Biochemist: The target is a phage protein from Bacteroidales, possibly a single domain of it, and the binder is an antibody Fv, numbered sequentially along each chain.

Target sequence: MKIDFRKIKVKDYDDKEMCLDISKEVGDSFLRHTSDYGEFDYGHEIFHHGLVEVNAQNAKAIKCYMEQEHFLALIKKAVFPLLDEIINPKNKEDKK

Starting Fv: VH: QVQLVESGGGVVKPGGSLRVSCVVSGFDISNYLMHWVRQAPGKGLEWVSSIYHNDSIINYAESVKGRFTISRDNAKNSLYLQMNSLRAEDTAVYYCARLPNPLIPRPEDVPWGQGTLVTVSS VL: QAVVTQPPSVSGAPGQRVIISCTGSGSNIRGFDLVHWYQQLPGTAPKLLIYGNNNRPSGVPDRFSGSKSGTSASLAITGLQAEDEADYYCQSFVKFFSEVFGGGTKLTVL

Predicted complex (target, then binder):
Amino acid sequence: MKIDFRKIKVKDYDDKEMCLDISKEVGDSFLRHTSDYGEFDYGHEIFHHGLVEVNAQNAKAIKCYMEQEHFLALIKKAVFPLLDEIINPKNKEDKK
Amino acid sequence: QVQLVESGGGVVKPGGSLRVSCVVSGFDISNYLMHWVRQAPGKGLEWVSSIYHNDSIINYAESVKGRFTISRDNAKNSLYLQMNSLRAEDTAVYYCARLPNPLIPRPEDVPWGQGTLVTVSS
Amino acid sequence: QAVVTQPPSVSGAPGQRVIISCTGSGSNIRGFDLVHWYQQLPGTAPKLLIYGNNNRPSGVPDRFSGSKSGTSASLAITGLQAEDEADYYCQSFVKFFSEVFGGGTKLTVL
Repeated sequence: MKIDFRKIKVKDYDDKEMCLDISKEVGDSFLRHTSDYGEFDYGHEIFHHGLVEVNAQNAKAIKCYMEQEHFLALIKKAVFPLLDEIINPKNKEDKK
Repeated sequence: QVQLVESGGGVVKPGGSLRVSCVVSGFDISNYLMHWVRQAPGKGLEWVSSIYHNDSIINYAESVKGRFTISRDNAKNSLYLQMNSLRAEDTAVYYCARLPNPLIPRPEDVPWGQGTLVTVSS
Repeated sequence: QAVVTQPPSVSGAPGQRVIISCTGSGSNIRGFDLVHWYQQLPGTAPKLLIYGNNNRPSGVPDRFSGSKSGTSASLAITGLQAEDEADYYCQSFVKFFSEVFGGGTKLTVL
């Protein structure tokens, strides 16, 4: 389960899509908030490369740090559903 | 200490070309969205161009599209604005700036440069 | 095309409160999600005064405050002082990385 933070699709209220590179902002959120060496290295990979393997633990950390950085709701609406599918795969079945 | 220092301004005739430069110390411009902003004498601020941190997104004000080119040299930590087909209305002080990130409400408390004056006159 | 409008001037006496408005209109007004304010003293480069609608950078006095509601933002200055006489600009983003400044507001301290 990989996410490329250099290629996040964001929609505005007019349903126009833009492919954004948020790798620096997401990676830096780890730098600013983590006290864990493993998370530091993980954030470093996001910051420089954007493409990372995401598991349930990392997905929770990404959400947590993006919330602490106060990312725009528009950006969270593009990212959090991807992370939630990884955290709670059963939600996909419940939704249809 | 953070510094942005613009240079390369001067007097040029209409239709001419000029390159302005910005040398940055105190942070790595390759990690940030960088901007050129100009101000005609006695007028307000006008955004000119931006370059995103991996060069994937470059934007220009409509007034300069096709005439101006933003670029950077990460090894020299420098930002450039190549200005071609210059017009009288391009006369302004040109500032190099790191404006606040559009995605998060985080401070960009980096000072602006002092600006460099470009005068387009016959 | 997004347009950001400010009153061309405001004035106040020392100690008073003034409000400078910033209103976005036209297409892509959703780029008005984060509004920033700059102070420009005569003969100097602009300085960030308020970021992300209502946050003050280190070193900015707490008598400067920002607010935003919908497509309208305001800069409030309380306890007006002579050194507050300057030009004030709001700034926002049109399509994430395309930007717009308001036309500027000259503040005169009477």

What is the site like?

Structural biologist: It spans helices, strands and loops. The target offers acidic Asp21, Glu25, Asp28 and Glu69, basic Lys24 and Arg32, and hydrophobic Leu20, Phe71, Leu72, Leu74 and Ile75. Every structure and binding outcome here is computed, not measured. Each step is compared with the parent sequence, meaning the best design so far.

Biochemist: What does heavy-chain p.Asn31Gln + light-chain p.Leu34Ile do?

Structural biologist: Predicted affinity decreases sharply. In the parent, heavy-chain Asn31 in CDR-H1 rests against target Phe47, and light-chain Leu34 in CDR-L1 against target Leu72. Both mutations are conservative, yet the variant cannot be placed reliably, and this step cannot separate their effects.

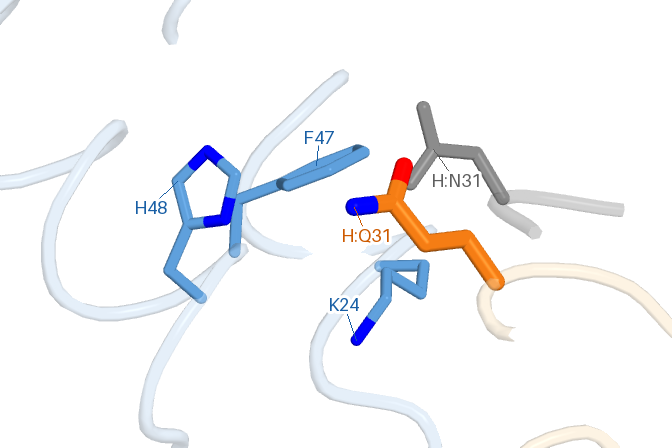
Heavy-chain p.Asn31Gln near target Lys24, Phe47 and His48, with the old side chain gray, the new one orange and target residues blue. In every panel, a dashed line is a polar contact in that particular model; some don't hold up in repeat predictions, and the text doesn't count them.

Biochemist: And heavy-chain p.Leu103Phe alone?

Structural biologist: It decreases predicted affinity. This CDR-H3 leucine makes a backbone-to-backbone hydrogen bond with target Leu72 and touches target Ile75. The variant's pose is uncertain, but a rigid ring may fit less well than leucine's branched tip.

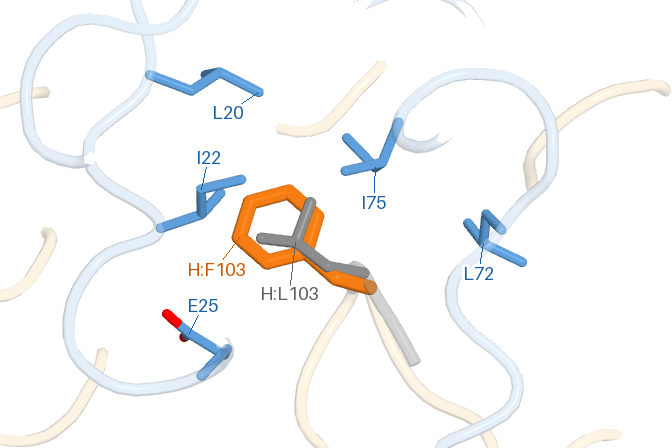
Heavy-chain p.Leu103Phe with target Leu20, Leu72 and Ile75.

Biochemist: How about heavy-chain p.Tyr52Leu + p.Asn101Ser?

Structural biologist: Predicted affinity decreases, and no dependable pose emerges. Heavy-chain Tyr52 in CDR-H2 hydrogen-bonds to the backbone of target Asp21, and heavy-chain Asn101 in CDR-H3 to target Glu25. Leucine's side chain cannot hydrogen-bond, and serine may be too short.

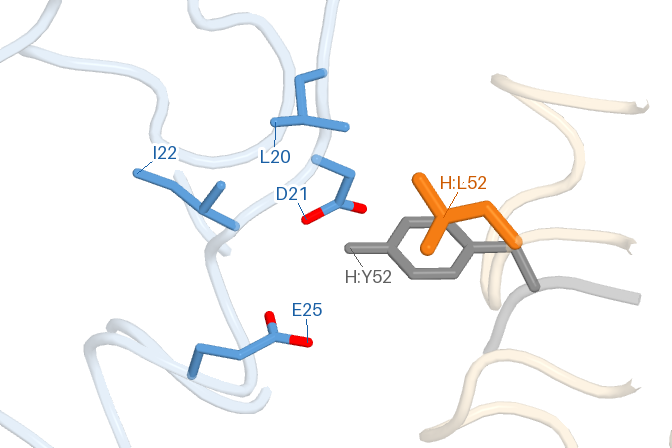
Heavy-chain p.Tyr52Leu beside target Leu20, Asp21 and Glu25.

Biochemist: What happens with heavy-chain p.Tyr52Arg + p.Leu103Trp?

Structural biologist: There is a large decrease in predicted affinity. The tyrosine lying against target Asp21 becomes flexible and charged, while the leucine by target Ile75 becomes much bulkier. Either could disturb the fit, but the modelled placement is too unsure to say.

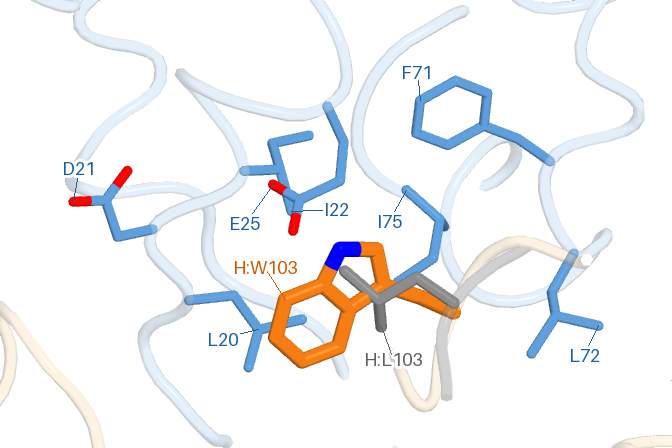
Heavy-chain p.Leu103Trp among target Leu20, Phe71, Leu72 and Ile75.

Biochemist: And heavy-chain p.His53Glu + p.Asn101Thr?

Structural biologist: Predicted affinity decreases, again without a trustworthy pose. Heavy-chain His53 in CDR-H2 leans on target Asp21 and Lys24. Glutamate might suit the lysine but be repelled by the neighbouring acids, and threonine may not reach target Glu25 as asparagine does.

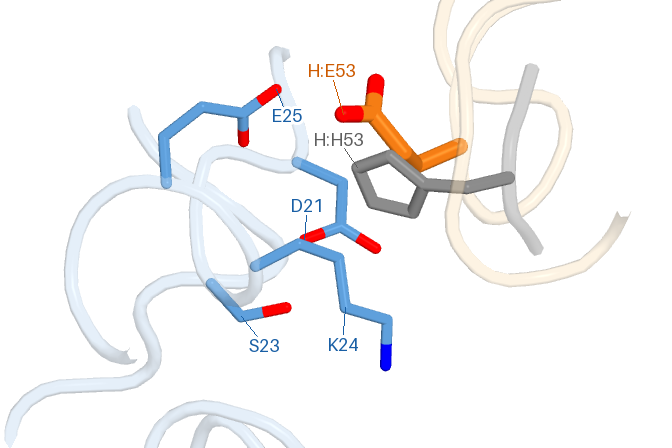
Heavy-chain p.His53Glu near target Asp21, Lys24 and Glu25.

Biochemist: What about heavy-chain p.Ile104Arg + light-chain p.Ile29Tyr?

Structural biologist: Predicted affinity increases, making this the parent sequence. Heavy-chain Ile104 in CDR-H3 touches only target Phe71. Arginine keeps that contact, lies along target Glu25 and forms salt bridges with target Asp28 and Glu69, although target Arg32 is close. Its long stem and charged tip seem suited to this mixed surface.

Light-chain residue 29 has no consistent target contact before or after, but an indirect contribution is possible. Elsewhere, heavy-chain His53 gains a hydrogen bond to target Glu25 and light-chain Asp33 gains one to target Tyr13, while heavy-chain Pro105 leaves target His70.

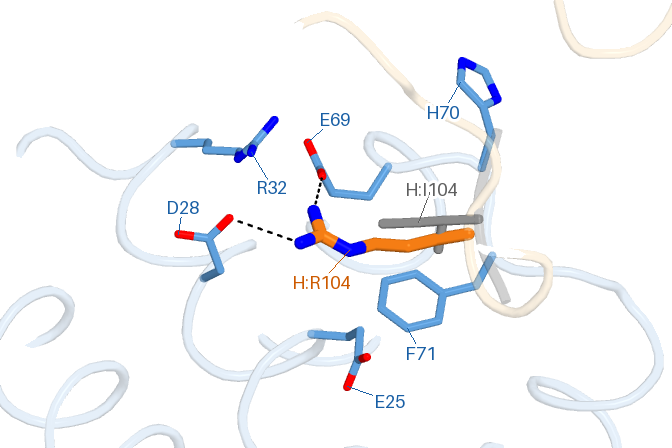
Heavy-chain p.Ile104Arg with target Asp28, Arg32, Glu69 and Phe71.

Biochemist: How does heavy-chain p.Asn31Arg + p.Leu103Phe fare?

Structural biologist: Predicted affinity decreases steeply, leaving the pose unresolved. In this parent, heavy-chain Asn31 hydrogen-bonds to target Lys24, so arginine would probably bring like charges together. The phenylalanine is already unfavorable alone in the starting design, so both may contribute.

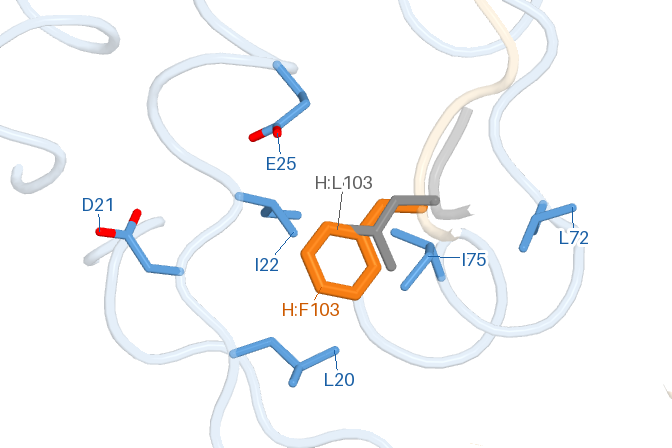
Heavy-chain p.Leu103Phe near target Ile22, Leu72 and Ile75.

Biochemist: And heavy-chain p.Arg106Ser?

Structural biologist: This increases predicted affinity and is carried forward. The CDR-H3 arginine forms a salt bridge with target Glu69 but sits near target Arg32. Serine only grazes that residue, and heavy-chain Pro107 now settles against it. With heavy-chain Arg104 already engaging the acids, relieving repulsion plausibly outweighs the lost bridge.

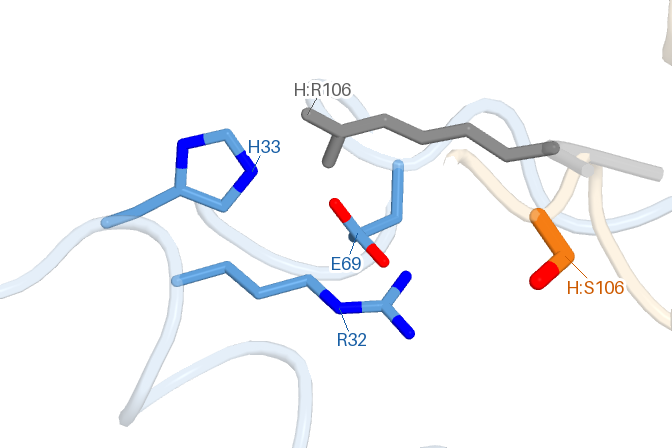
Heavy-chain p.Arg106Ser beside target Arg32, His33 and Glu69.

Biochemist: What comes of heavy-chain p.Asn31Lys + p.His53Tyr?

Structural biologist: A large decrease in predicted affinity, with no reliable placement. Lysine would put another positive charge near target Lys24. Heavy-chain His53 hydrogen-bonds to target Glu25 and the backbone of target Asp21, an arrangement the longer tyrosine may not reproduce.

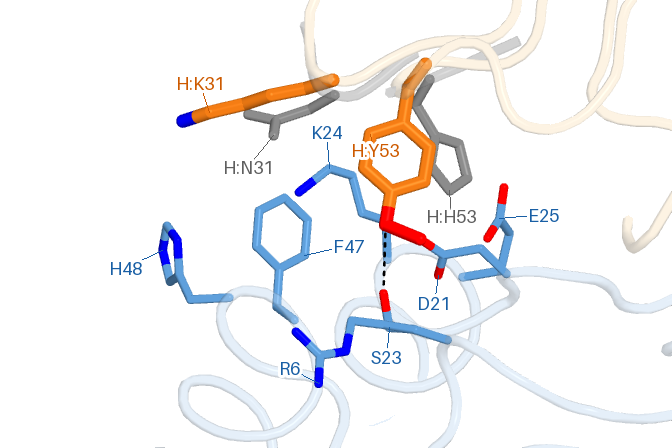
Heavy-chain p.Asn31Lys + p.His53Tyr near target Asp21, Lys24, Glu25 and Phe47.

Biochemist: What does light-chain p.Leu34Ile do by itself?

Structural biologist: Predicted affinity decreases. Both isomers touch target Leu72. Light-chain Lys95 gains a salt bridge with target Asp14, while heavy-chain Pro107 loses contact with target Arg32. These changes offer no clear explanation, though branching nearer the backbone could alter the fit.

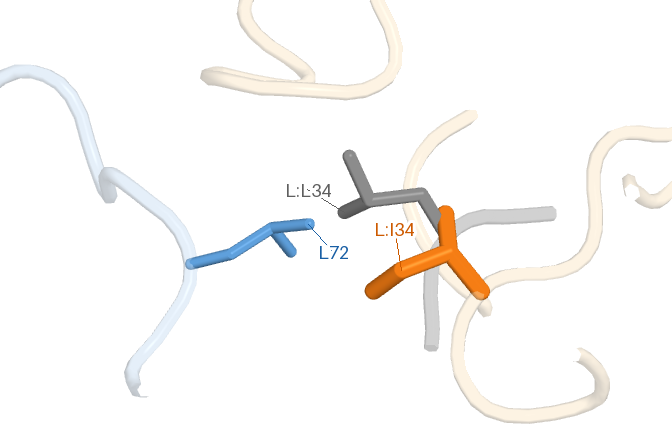
Light-chain p.Leu34Ile next to target Leu72.

Biochemist: And light-chain p.Phe96Trp + p.Phe97Tyr?

Structural biologist: Predicted affinity decreases greatly, and the pose becomes uncertain. In CDR-L3, light-chain Phe96 covers target Val10, Met18 and Leu74, and light-chain Phe97 meets target Leu20. This greasy patch may not tolerate extra bulk or polar groups, even on aromatic rings.

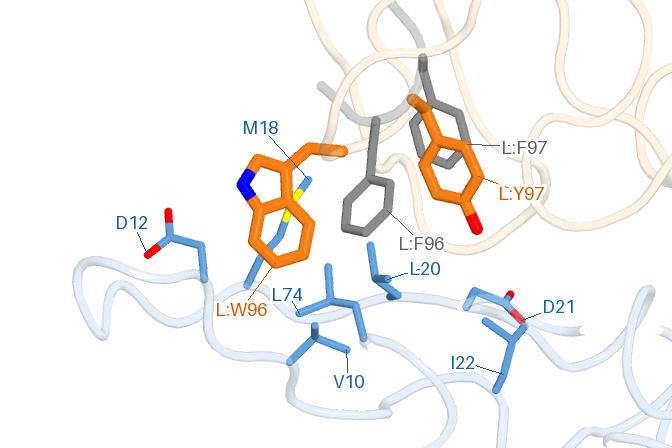
Light-chain p.Phe96Trp + p.Phe97Tyr with target Val10, Met18, Leu20 and Leu74.

Biochemist: How about heavy-chain p.Asn31Asp + p.Pro105Leu?

Structural biologist: Predicted affinity increases, and both mutations join the parent sequence. Aspartate turns the hydrogen bond with target Lys24 into a salt bridge while staying against target Phe47. In CDR-H3, proline's contact with target His70 gives way to backbone hydrogen bonds between leucine and target Glu69 and His70. Proline lacks an amide hydrogen and restricts the backbone, so replacing it may let the loop pair better.

Nearby, new hydrogen bonds link heavy-chain Arg104 to the backbone of target Glu25, heavy-chain Ser106 to target Glu69, and the heavy-chain Pro107 backbone to target Arg32, replacing a packing contact. Neither mutation can take sole credit.

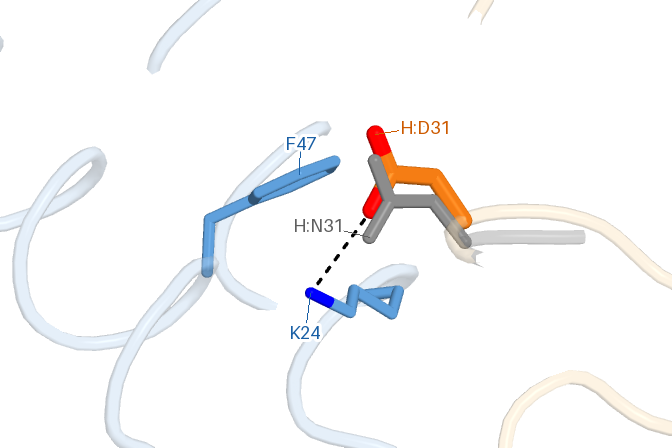
Heavy-chain p.Asn31Asp with target Lys24 and Phe47.

Biochemist: And heavy-chain p.His53Phe + p.Pro107Leu?

Structural biologist: Predicted affinity decreases markedly, and the complex is poorly defined. Phenylalanine lacks the ring nitrogens histidine can offer target Asp21 and Glu25. Losing the proline could also loosen CDR-H3 where its backbone meets target Arg32.

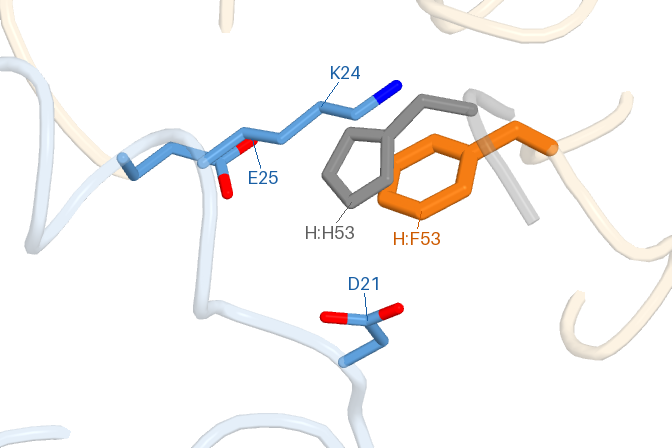
Heavy-chain p.His53Phe beside target Asp21, Lys24 and Glu25.

Biochemist: What about heavy-chain p.Leu103Phe + p.Ser106Arg?

Structural biologist: The decrease in predicted affinity is large. Phenylalanine retains leucine's contacts and adds target Ile22. Arginine bridges to target Asp28, but gives up serine's hydrogen bonds to target Arg32 and Glu69 and restores the like-charge pairing. Heavy-chain Tyr52 and His53 also lose their bonds to target Glu25, and heavy-chain Pro107 its bond to target Arg32. The new contacts apparently cannot compensate for this disrupted network.

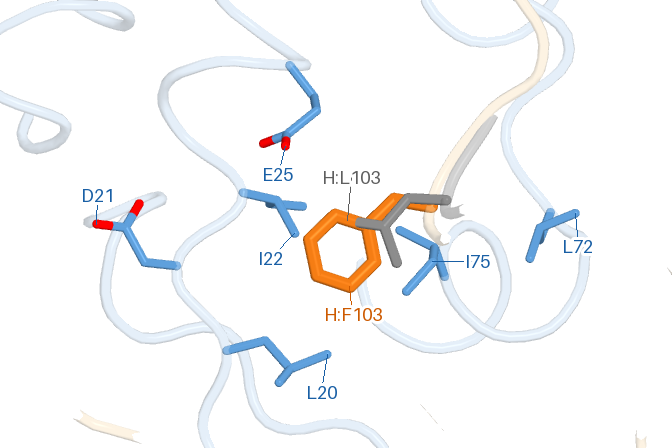
Heavy-chain p.Leu103Phe with target Leu20, Ile22, Glu25 and Ile75.

Biochemist: And heavy-chain p.Asn101Pro + p.Pro107Ile?

Structural biologist: Predicted affinity decreases strongly. Proline at 101 loses asparagine's hydrogen bond to target Glu25, and isoleucine at 107 merely brushes target Arg32, without the backbone bond. Heavy-chain Ser106 also releases that arginine, and heavy-chain Leu103 leaves target Leu20. Despite added contacts at light-chain Phe96, relocating a proline probably distorts CDR-H3.

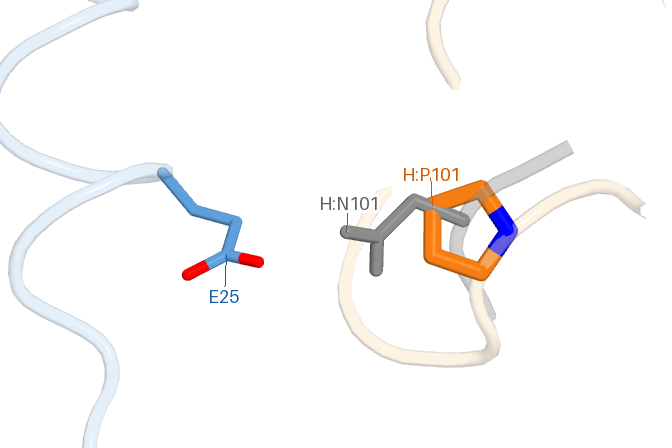
Heavy-chain p.Asn101Pro near target Glu25.

Biochemist: What does heavy-chain p.Asn101Tyr + p.Leu105Tyr give?

Structural biologist: Predicted affinity decreases substantially, with no credible pose to inspect. Heavy-chain Asn101 bonds to target Glu25, and the heavy-chain Leu105 backbone pairs with target Glu69 and His70. Large rings might crowd the loop out of that arrangement.

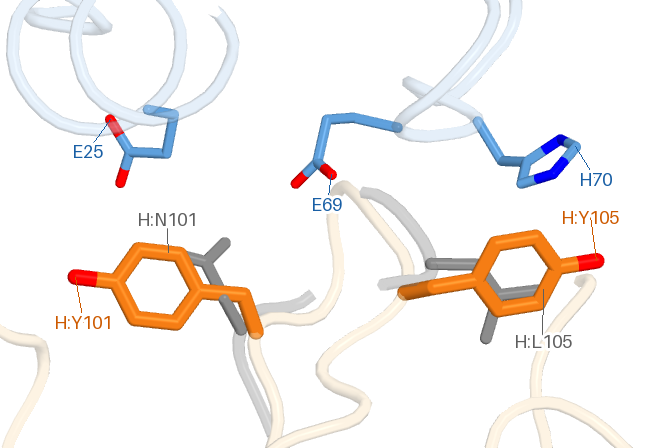
Heavy-chain p.Asn101Tyr + p.Leu105Tyr overlaid on the parent's pose, with target Glu25, Glu69 and His70.

Biochemist: And light-chain p.Arg30Lys + p.Asn55Arg?

Structural biologist: Predicted affinity increases, so this pair is kept. In CDR-L1, arginine only skims target Tyr13, whereas lysine rests against it and forms a salt bridge with target Asp15. In CDR-L2, asparagine has no lasting contact, but the longer arginine reaches target His70. Either could help.

Light-chain Phe96 shifts from target Met18 to target Asp12, gaining a backbone hydrogen bond, and heavy-chain Ile57 contacts that methionine. Heavy-chain Asp31 loses some packing against target Lys24 but keeps its salt bridge.

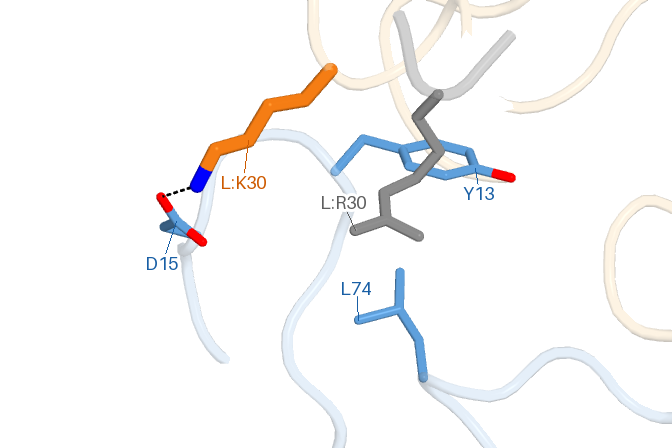
Light-chain p.Arg30Lys with target Tyr13, Asp15 and Leu74.

Biochemist: How about heavy-chain p.Leu103Phe + light-chain p.Lys30Arg?

Structural biologist: Predicted affinity decreases. Phenylalanine again adds target Ile22, and heavy-chain His53 again loses its bond to target Glu25, suggesting that the ring unsettles its surroundings. Arginine bridges to target Asp14 instead of Asp15. Light-chain Phe96 gains hydrophobic contacts, but heavy-chain Ile57 leaves target Met18 and light-chain Phe93 leaves target Tyr13. The mutations' shares remain unclear.

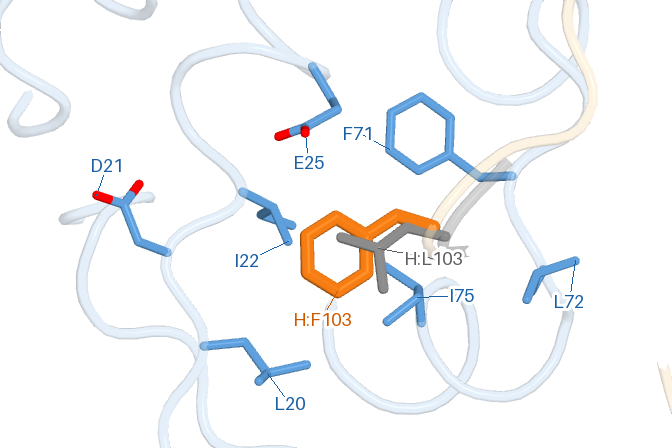
Heavy-chain p.Leu103Phe among target Ile22, Glu25, Leu72 and Ile75.

Biochemist: Which design is best overall?

Structural biologist: The one carrying heavy-chain p.Asn31Asp + p.Ile104Arg + p.Pro105Leu + p.Arg106Ser and light-chain p.Ile29Tyr + p.Arg30Lys + p.Asn55Arg. Its predicted affinity is far above the starting design's, and its interface is confidently modelled.

Final Fv: VH: QVQLVESGGGVVKPGGSLRVSCVVSGFDISDYLMHWVRQAPGKGLEWVSSIYHNDSIINYAESVKGRFTISRDNAKNSLYLQMNSLRAEDTAVYYCARLPNPLRLSPEDVPWGQGTLVTVSS VL: QAVVTQPPSVSGAPGQRVIISCTGSGSNYKGFDLVHWYQQLPGTAPKLLIYGNNRRPSGVPDRFSGSKSGTSASLAITGLQAEDEADYYCQSFVKFFSEVFGGGTKLTVL

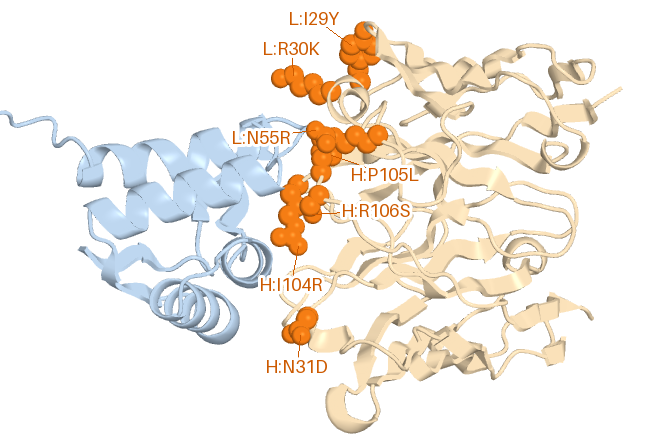
The whole final complex, with the target pale blue, the binder pale orange and side chains that differ from the start as orange spheres.

Biochemist: So what does this target want?

Structural biologist: The predictions favor a CDR-H3 with leucine at 103 against target Leu20 and Ile75, arginine at 104 for target Asp28 and Glu69, a backbone at 105 free to hydrogen-bond, and a small polar residue at 106 beside target Arg32. Heavy-chain Tyr52, His53 and Asn101 supply hydrogen bonds around target Glu25, and heavy-chain Asp31 complements target Lys24.

They also favor light-chain Phe96 and Phe97 on the hydrophobic patch, light-chain Leu34 over its isomer, light-chain Lys30 near target Asp15 and light-chain Arg55 at target His70.

They disfavor aromatic rings at heavy-chain 103, positive charge at heavy-chain 31, a second arginine at heavy-chain 106, and replacing heavy-chain Pro107 or the partners of target Glu25. Most of these preferences come from paired mutations, so the firmest are heavy-chain Leu103, heavy-chain Ser106 and light-chain Leu34, each compared in isolation.